The target is an HTH hxlR-type domain-containing protein from Bacillales.

Target sequence: MPGALDKGQKCHICSDFHQTIEFIGRKWMGIIIYSLLDGPKRYHELTGMIEGISDRVLTERLNELVKEELVKKSYLDGSLKKVQYELTPSGEALKDVIVSIRKWVEYKNQLEKK

Starting antibody Fv: VH: DVQLQESGPGLVKPSQSLSLTCSVTGYSIYYILTVNWIRQFPGNKLEWMGYIWFFFSIKYNPSLKNRVSITRDTSKNQFFLKLNSVTAEDTARYYCTRGIVGFKYWGQGTLVTVSA VL: DIVMTQSQKFMSTSVGDRVSITCKASQNIIDSLAWYQQKPGQSPKLLIYSGDTRFTGVPDRFTGSGSGTDFTLTINNMKSEDLADYFCQQYRNKPYTFGAGTKLELK

Structure prediction before any mutation:
Amino acid sequence: MPGALDKGQKCHICSDFHQTIEFIGRKWMGIIIYSLLDGPKRYHELTGMIEGISDRVLTERLNELVKEELVKKSYLDGSLKKVQYELTPSGEALKDVIVSIRKWVEYKNQLEKK
Amino acid sequence: DVQLQESGPGLVKPSQSLSLTCSVTGYSIYYILTVNWIRQFPGNKLEWMGYIWFFFSIKYNPSLKNRVSITRDTSKNQFFLKLNSVTAEDTARYYCTRGIVGFKYWGQGTLVTVSA
Amino acid sequence: DIVMTQSQKFMSTSVGDRVSITCKASQNIIDSLAWYQQKPGQSPKLLIYSGDTRFTGVPDRFTGSGSGTDFTLTINNMKSEDLADYFCQQYRNKPYTFGAGTKLELK
Repeated sequence: MPGALDKGQKCHICSDFHQTIEFIGRKWMGIIIYSLLDGPKRYHELTGMIEGISDRVLTERLNELVKEELVKKSYLDGSLKKVQYELTPSGEALKDVIVSIRKWVEYKNQLEKK
Repeated sequence: DVQLQESGPGLVKPSQSLSLTCSVTGYSIYYILTVNWIRQFPGNKLEWMGYIWFFFSIKYNPSLKNRVSITRDTSKNQFFLKLNSVTAEDTARYYCTRGIVGFKYWGQGTLVTVSA
Repeated sequence: DIVMTQSQKFMSTSVGDRVSITCKASQNIIDSLAWYQQKPGQSPKLLIYSGDTRFTGVPDRFTGSGSGTDFTLTINNMKSEDLADYFCQQYRNKPYTFGAGTKLELK
């Protein structure tokens, strides 16, 4: 039945939800989004902030975020060829999801102490 | 828009601990990327003491690692600094700051004098 | 630790002058350098980050330049309100470190 589902797709919300949860749940995604909340960052600024991430993994994650239009490359001064990464409006909207996860973790930890 | 305000005792005796509070207004600390503690000695030398970043990590200046702790209380929208076993060399103005790619926001600073 | 050296502790200047304050890092920090201004009784204020990028609200007479190990803060058309201490700071490697500062004074 795979080909029939592609034509009439009745559960777009289910597919988008699962894909989104799996995407956000990959290691480093939440941290990278969070690191961009206070403005654009250069590549080496991200490597300096996010300890433990390799250059290969950071590049891979940034490329995936750009492909999903959650992050975009920005250019400073056209003569300097400086590239920055910044959140798109869609990426900015994920800030509340990331913060909600943080709040839930803190709530869960406080319940364990009670 | 974001305001940081340090508070704590102005005088601490040698061998005791100093405890400082950074109160944040105008913004939820759930959205603040990092908070740093920085001190400025008599003679104007600045020293980064450490930071707290998101829910991942706390990092300290290695020269202070065994004496310093940085914590937070999200329900009070506050960050805290504790420095143990203080000496007169710990006399300084203590700041909380926000940012890493430049410390963009600074509190007013609070003077702590360590004296018998 | 990365040592940040500001070789000039004091600089005498006049209103209208072009002033250059230098900072040297003990190792390559790429462009992970910030400049701060501090007036007496006040907290430091960020002027420049990423070596050459002005922070919001900073007048365009302040410019940052350099990369690697050698950095310069330039004040064009010096004003009396620019008399202050100026600090460079690296954020490439922990611990983050500051220069000792350069104080601008009137001749």

All structures and binding effects here are computed, and none has been tested in the lab.

Step 1 combines H:F54V, H:F56L and H:V101L (H: and L: mark the heavy and light chains, target residues have no prefix, and each chain is numbered sequentially). H:F54 rests against Y34, I98 and R102, H:F56 has no consistent partner, and H:V101 touches K41 and E45. The variant is far less likely to bind, by the model, so the starting design remains the parent. No reliable bound structure emerges, and the blame cannot be pinned on any one change.

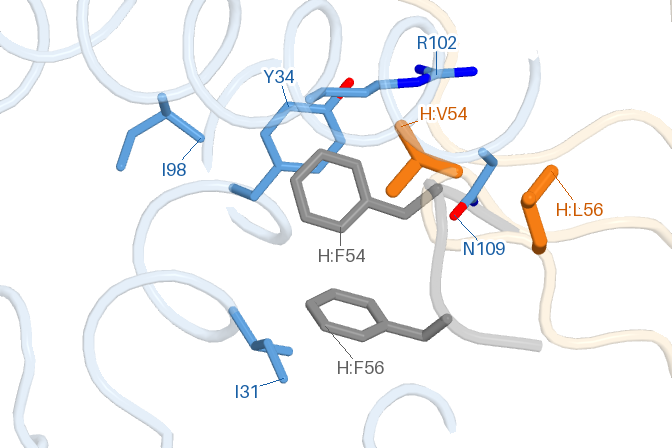
H:F54V and H:F56L, with old side chains in gray, new ones in orange and target residues I31, Y34, I98 and R102 in blue. These views use one predicted model apiece and draw its polar contacts as dashes; the text goes by what most predictions agree on, which may be fewer bonds.

Step 2 tries H:Y30N, H:F54Y and L:Y91F. H:Y30 lies across V99, R102, K103 and E106 on a target helix, hydrogen bonding to E106 and, through its backbone, to Y34 and R102. H:F54 sits nearby, and L:Y91 touches E45. This set ranks far worse and is dropped. The model cannot place the antibody with confidence, leaving no contacts to interpret.

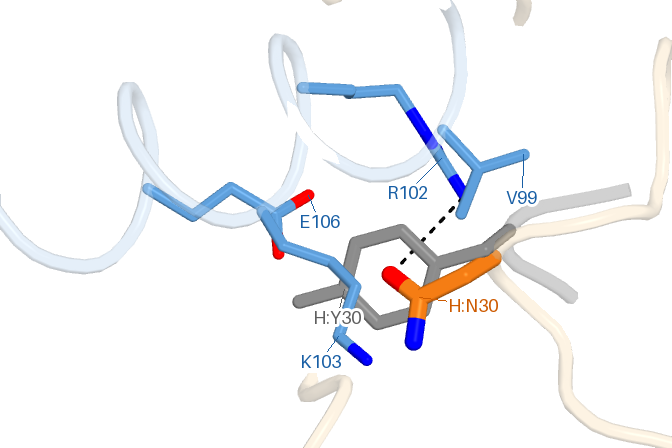
H:Y30N beside target residues V99, R102, K103 and E106.

In step 3, H:V101T replaces the CDR-H3 valine that meets K41 and E45. It is predicted to bind more weakly, and the parent stays. Threonine keeps E45 but loses K41, with some rearrangement around R102. Swapping a methyl for a hydroxyl may make a poorer match for the lysine's hydrocarbon stem in this parent.

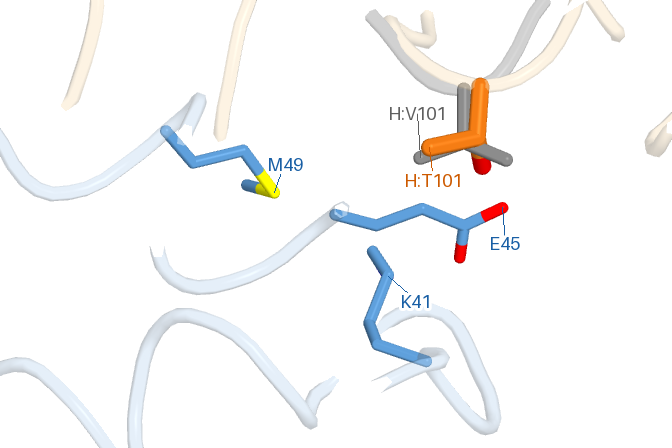
H:V101T with target residues K41, E45 and M49.

Step 4 is L:R92K in CDR-L3, where the arginine hydrogen bonds to the backbone of H44. The change is predicted to be tolerated, but brings no gain and is not kept. Lysine finds no lasting contact, which suggests that the bond contributes little.

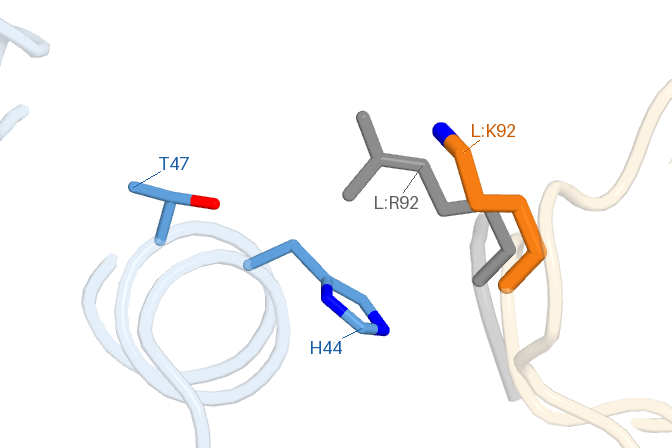
L:R92K near target residues H44 and T47.

Step 5 makes H:Y30W, replacing the CDR-H1 tyrosine that covers V99, R102, K103 and E106. This is expected to enhance affinity, and the variant becomes the parent. Tryptophan covers the same residues and keeps the backbone bond to Y34, while the hydrogen bonds to E106 and R102 disappear. Its larger ring probably more than compensates by burying more of the valine and the long stems of the charged side chains.

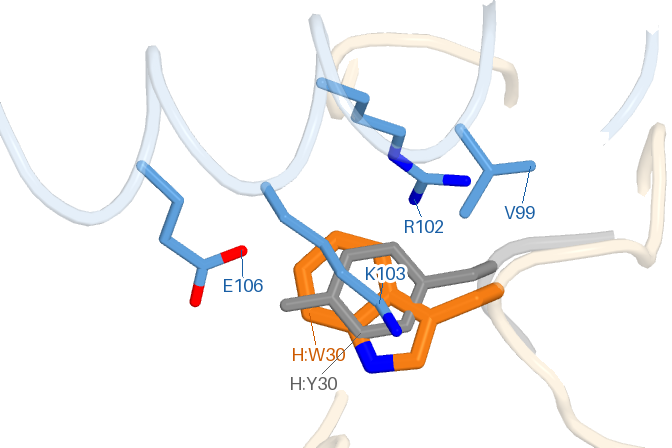
H:Y30W with target residues V99, R102, K103 and E106.

Step 6 tests H:F54M in CDR-H2, where the phenylalanine now leans only on Y34. Predicted binding is essentially unchanged, and the parent is retained. Methionine touches both Y34 and I31, so a flexible hydrophobic side chain seems able to stand in for the ring.

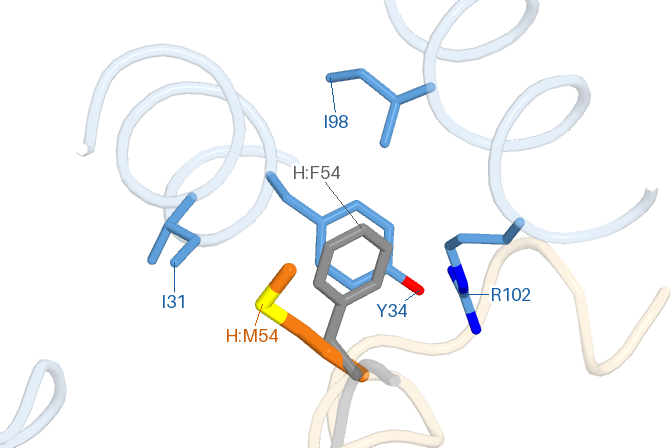
H:F54M among target residues I31, Y34, I98 and R102.

With H:V101Y, step 7 enlarges the residue next to K41 and E45. It ranks level with the parent and is set aside. Tyrosine keeps both contacts, reaches M49 and hydrogen bonds to the backbones of E45 and M49. Losses elsewhere may cancel these gains, as H:W53 leaves I50 and both L:I30 and L:D31 lose their interactions with H44.

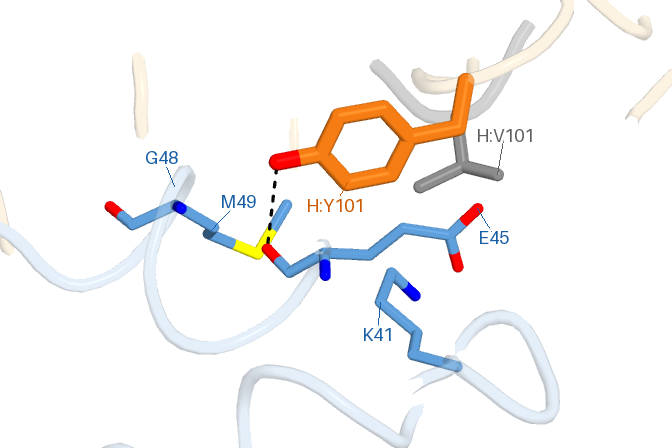
H:V101Y beside target residues K41, E45, G48 and M49.

Step 8 introduces L:R92S at an arginine that only grazes H44 and T47 in this parent. No real change in affinity is expected, and arginine stays. Serine has no stable partner either, supporting the idea that this position is peripheral.

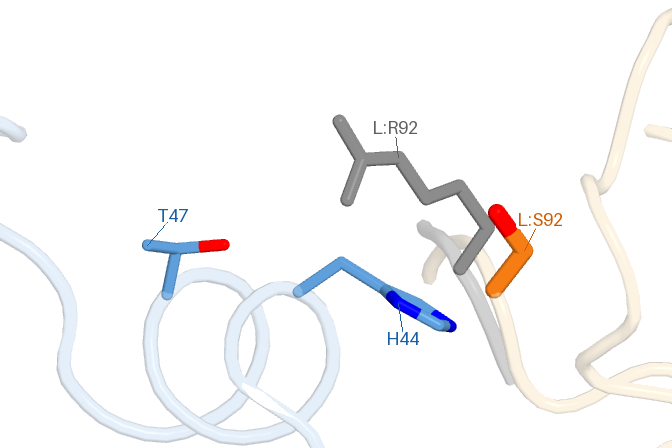
L:R92S near target residues H44 and T47.

Step 9 brings together H:W30E, H:K59R and L:Y91H. H:W30 covers the helix around V99, H:K59 forms a salt bridge with E51, and L:Y91 both touches and hydrogen bonds to E45. By the model, the combination is much less likely to bind, and it is discarded. Its binding geometry is uncertain. Losing the tryptophan is a plausible cause, but this step cannot separate the three changes.

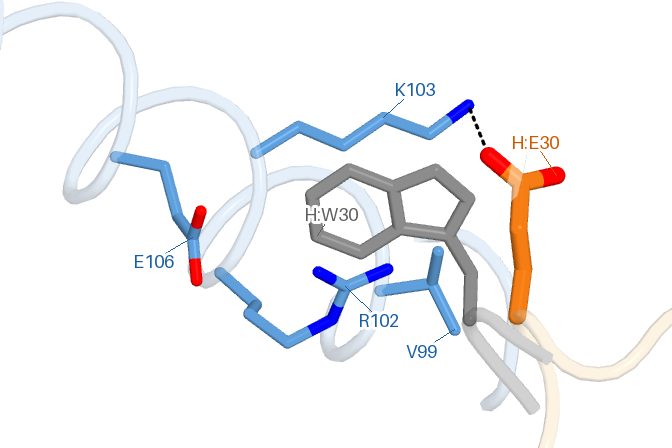
H:W30E with target residues V99, R102, K103 and E106.

Step 10 adds bulk through H:I32W, H:F55Y and L:S32Y. The backbone of H:I32 bonds to Y34, H:F55 lies against R102, and L:S32 brushes H44. Together they are expected to reduce affinity, so none is kept. H:Y55 gains a hydrogen bond to E106 and L:Y32 reaches R42, H44 and E45, but H:W32 has no steady contact and H:F54 leaves Y34. Loosening the hold on Y34 may cost more than the additions return.

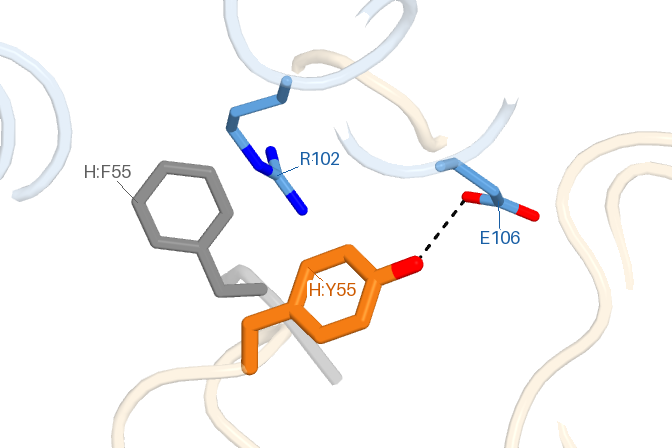
H:F55Y next to target residues R102 and E106.

In step 11, L:K94F removes a CDR-L3 lysine that pairs with E51. The variant is about as likely to bind as the parent, by the model, and is not adopted. Phenylalanine makes no persistent contact, while H:F55 picks up Y34 and I98 and some H44 contacts lapse. The salt bridge looks dispensable, perhaps because H:K59 also pairs with E51.

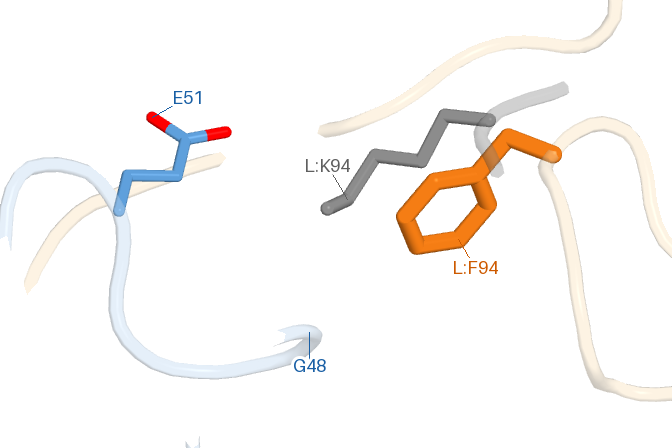
L:K94F with target residues G48 and E51.

Step 12 is L:Y91L, at the tyrosine that presses on E45 and hydrogen bonds to it. The change is predicted to be damaging and is rejected. Leucine fails to engage the target, and the H:I32 bond to Y34 and the H:V101 contact with K41 also go. Tyrosine's reach and hydroxyl probably suit the glutamate and help hold the antibody in position.

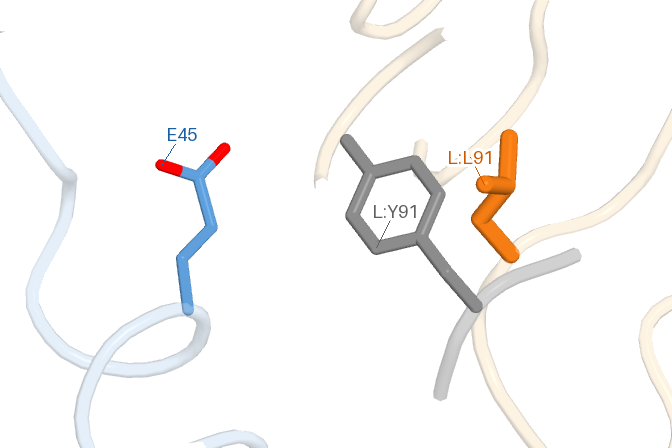
L:Y91L beside target residue E45.

Step 13 combines H:Y31H, H:F55Y and L:I30T. H:Y31 lies on K95, D96 and V99 and hydrogen bonds to D96, while H:F55 touches R102 and L:I30 touches H44. The result ranks worse, leaving the parent in place. H:H31 retains only V99 and L:T30 hardly reaches H44, although H:Y55 extends to V105 and E106. Histidine may be too short to reach D96, but H:F55Y, shared with step 10, could also contribute.

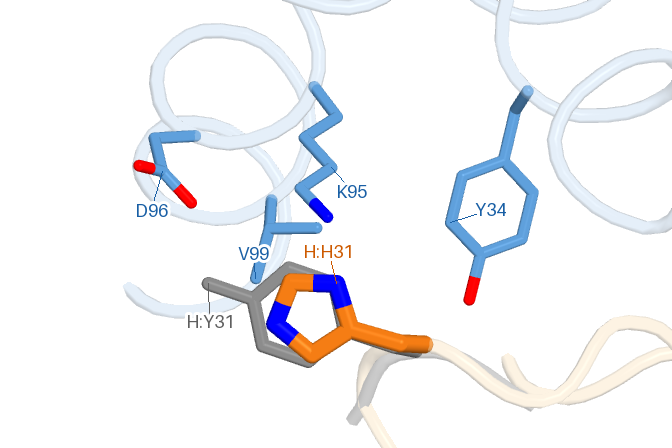
H:Y31H among target residues Y34, K95, D96 and V99.

Step 14 makes H:W30L alone, replacing the ring that spans V99, R102, K103 and E106. The variant is predicted to bind more weakly and is dropped. Leucine keeps V99, K103 and the backbone bond to Y34, but misses R102 and E106. Being hydrophobic is apparently not enough without the breadth to cover this patch.

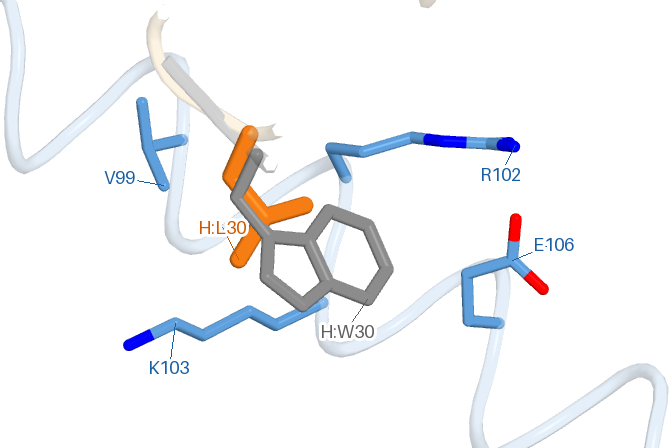
H:W30L with target residues V99, R102, K103 and E106.

Step 15 applies H:W30E by itself to the same helix-covering tryptophan. It is expected to reduce affinity, though less severely than the step 9 combination, and tryptophan stays. Glutamate forms a salt bridge with K103, yet covers only V99 and K103, as leucine does. An ion pair probably cannot repay the lost packing and the cost of stripping water from the charge.

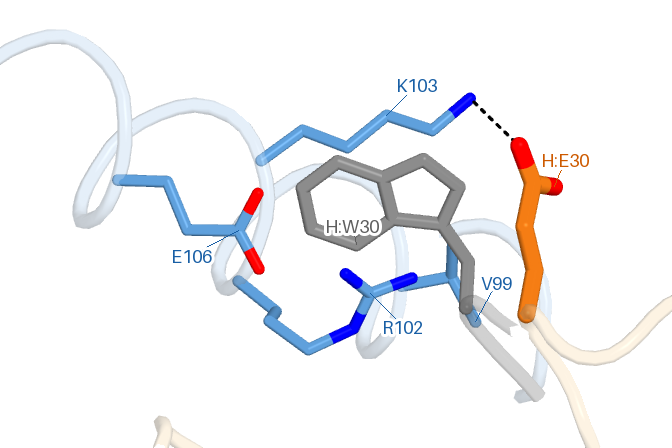
H:W30E beside target residues V99, R102, K103 and E106.

Step 16 tries H:L33V, H:V101T and L:N93K. H:L33 contacts Y34, S35, D38 and M49, H:V101 meets K41 and E45, and L:N93 has no regular partner. The set is predicted to be advantageous, and all three changes enter the parent. H:V33 now sits on Y34, L37 and D38, H:T101 touches only E45, and L:K93 remains unengaged. The contacts do not clearly explain the gain. Since H:V101T alone ranks worse in step 3, either its companions outweigh it or its effect depends on the background.

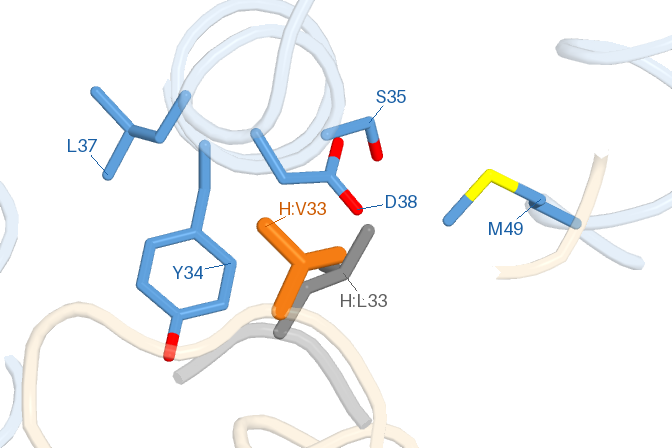
H:L33V among target residues Y34, S35, L37, D38 and M49.

In step 17, H:W53T shrinks a CDR-H2 tryptophan that rests on I31, M49 and I50. This variant is predicted to bind more tightly and becomes the parent. Threonine makes no steady contact itself, but H:F56 reaches I50, H:T101 reaches K41, and H:K104 hydrogen bonds to the backbone of D38. The salt bridges from H:R72 to E106 and from L:K94 to E51 are lost. Removing the bulky ring may let the surrounding loops settle more favorably.

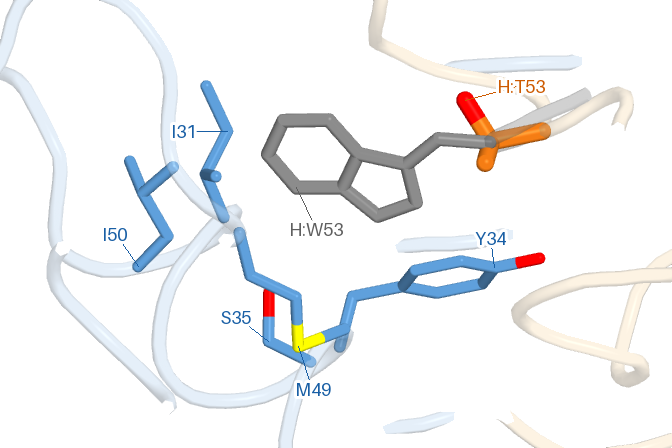
H:W53T with target residues I31, Y34, S35, M49 and I50.

Step 18 tests H:W30D, with the tryptophan still lying across V99, R102, K103 and E106. It ranks far worse and is discarded. Aspartate touches V99 and pairs with K103, but loses the remaining packing and the backbone bond to Y34. H:F56 and H:K104 give up the contacts gained in step 17, while the light chain picks up R42. So short and charged a side chain probably leaves the helix uncovered and lets the interface shift.

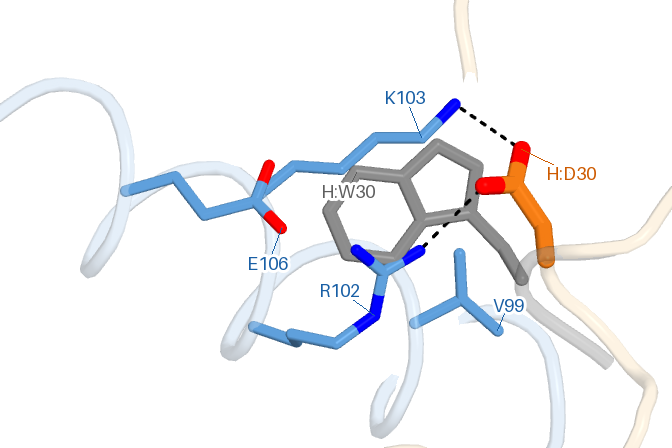
H:W30D beside target residues V99, R102, K103 and E106.

The best design overall comes from step 17. It carries H:Y30W, H:L33V, H:W53T, H:V101T and L:N93K, ranks far better than the start, and has a confidently modeled interface.

Final design: VH: DVQLQESGPGLVKPSQSLSLTCSVTGYSIWYIVTVNWIRQFPGNKLEWMGYITFFFSIKYNPSLKNRVSITRDTSKNQFFLKLNSVTAEDTARYYCTRGITGFKYWGQGTLVTVSA VL: DIVMTQSQKFMSTSVGDRVSITCKASQNIIDSLAWYQQKPGQSPKLLIYSGDTRFTGVPDRFTGSGSGTDFTLTINNMKSEDLADYFCQQYRKKPYTFGAGTKLELK

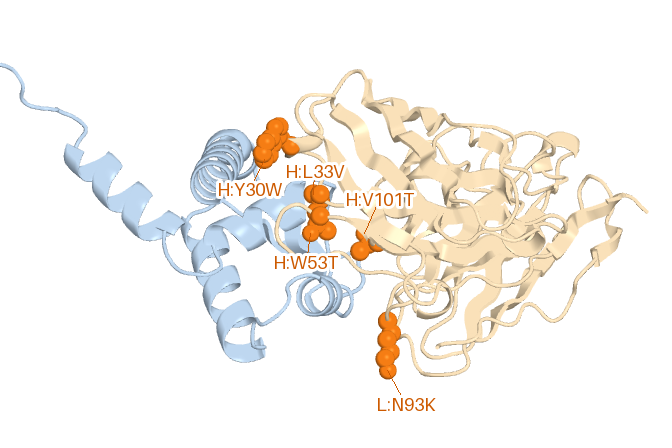
The whole final complex, with the target in pale blue, the antibody in pale orange and the side chains that differ from the start as orange spheres.

For this target, the predictions most clearly favor a broad aromatic side chain at H:30, with tryptophan the best of those tried, spread over V99, R102, K103 and E106. They also favor tyrosine at L:91 against E45. Tyrosine at H:31, bonded to D96, looks worth keeping, although it is never tested alone, and the same goes for the CDR-H1 backbone bonds to Y34.

Around I31, Y34 and I50, the model prefers small threonine to tryptophan at H:53, leaving the hydrophobic packing to H:F55 and H:F56. Valine at H:33, threonine at H:101 and lysine at L:93 are supported only as a group. There is room to vary L:92 and L:94, and methionine at H:54 and tyrosine at H:101 are predicted to be tolerated in the parent where they are tried.

The predictions argue against leucine or an acidic residue at H:30, even when the acid gains a salt bridge, and against leucine at L:91. They also disfavor enlarging H:32, H:55 and L:32 together. A new contact is best judged alongside what the rest of the interface gives up to make it.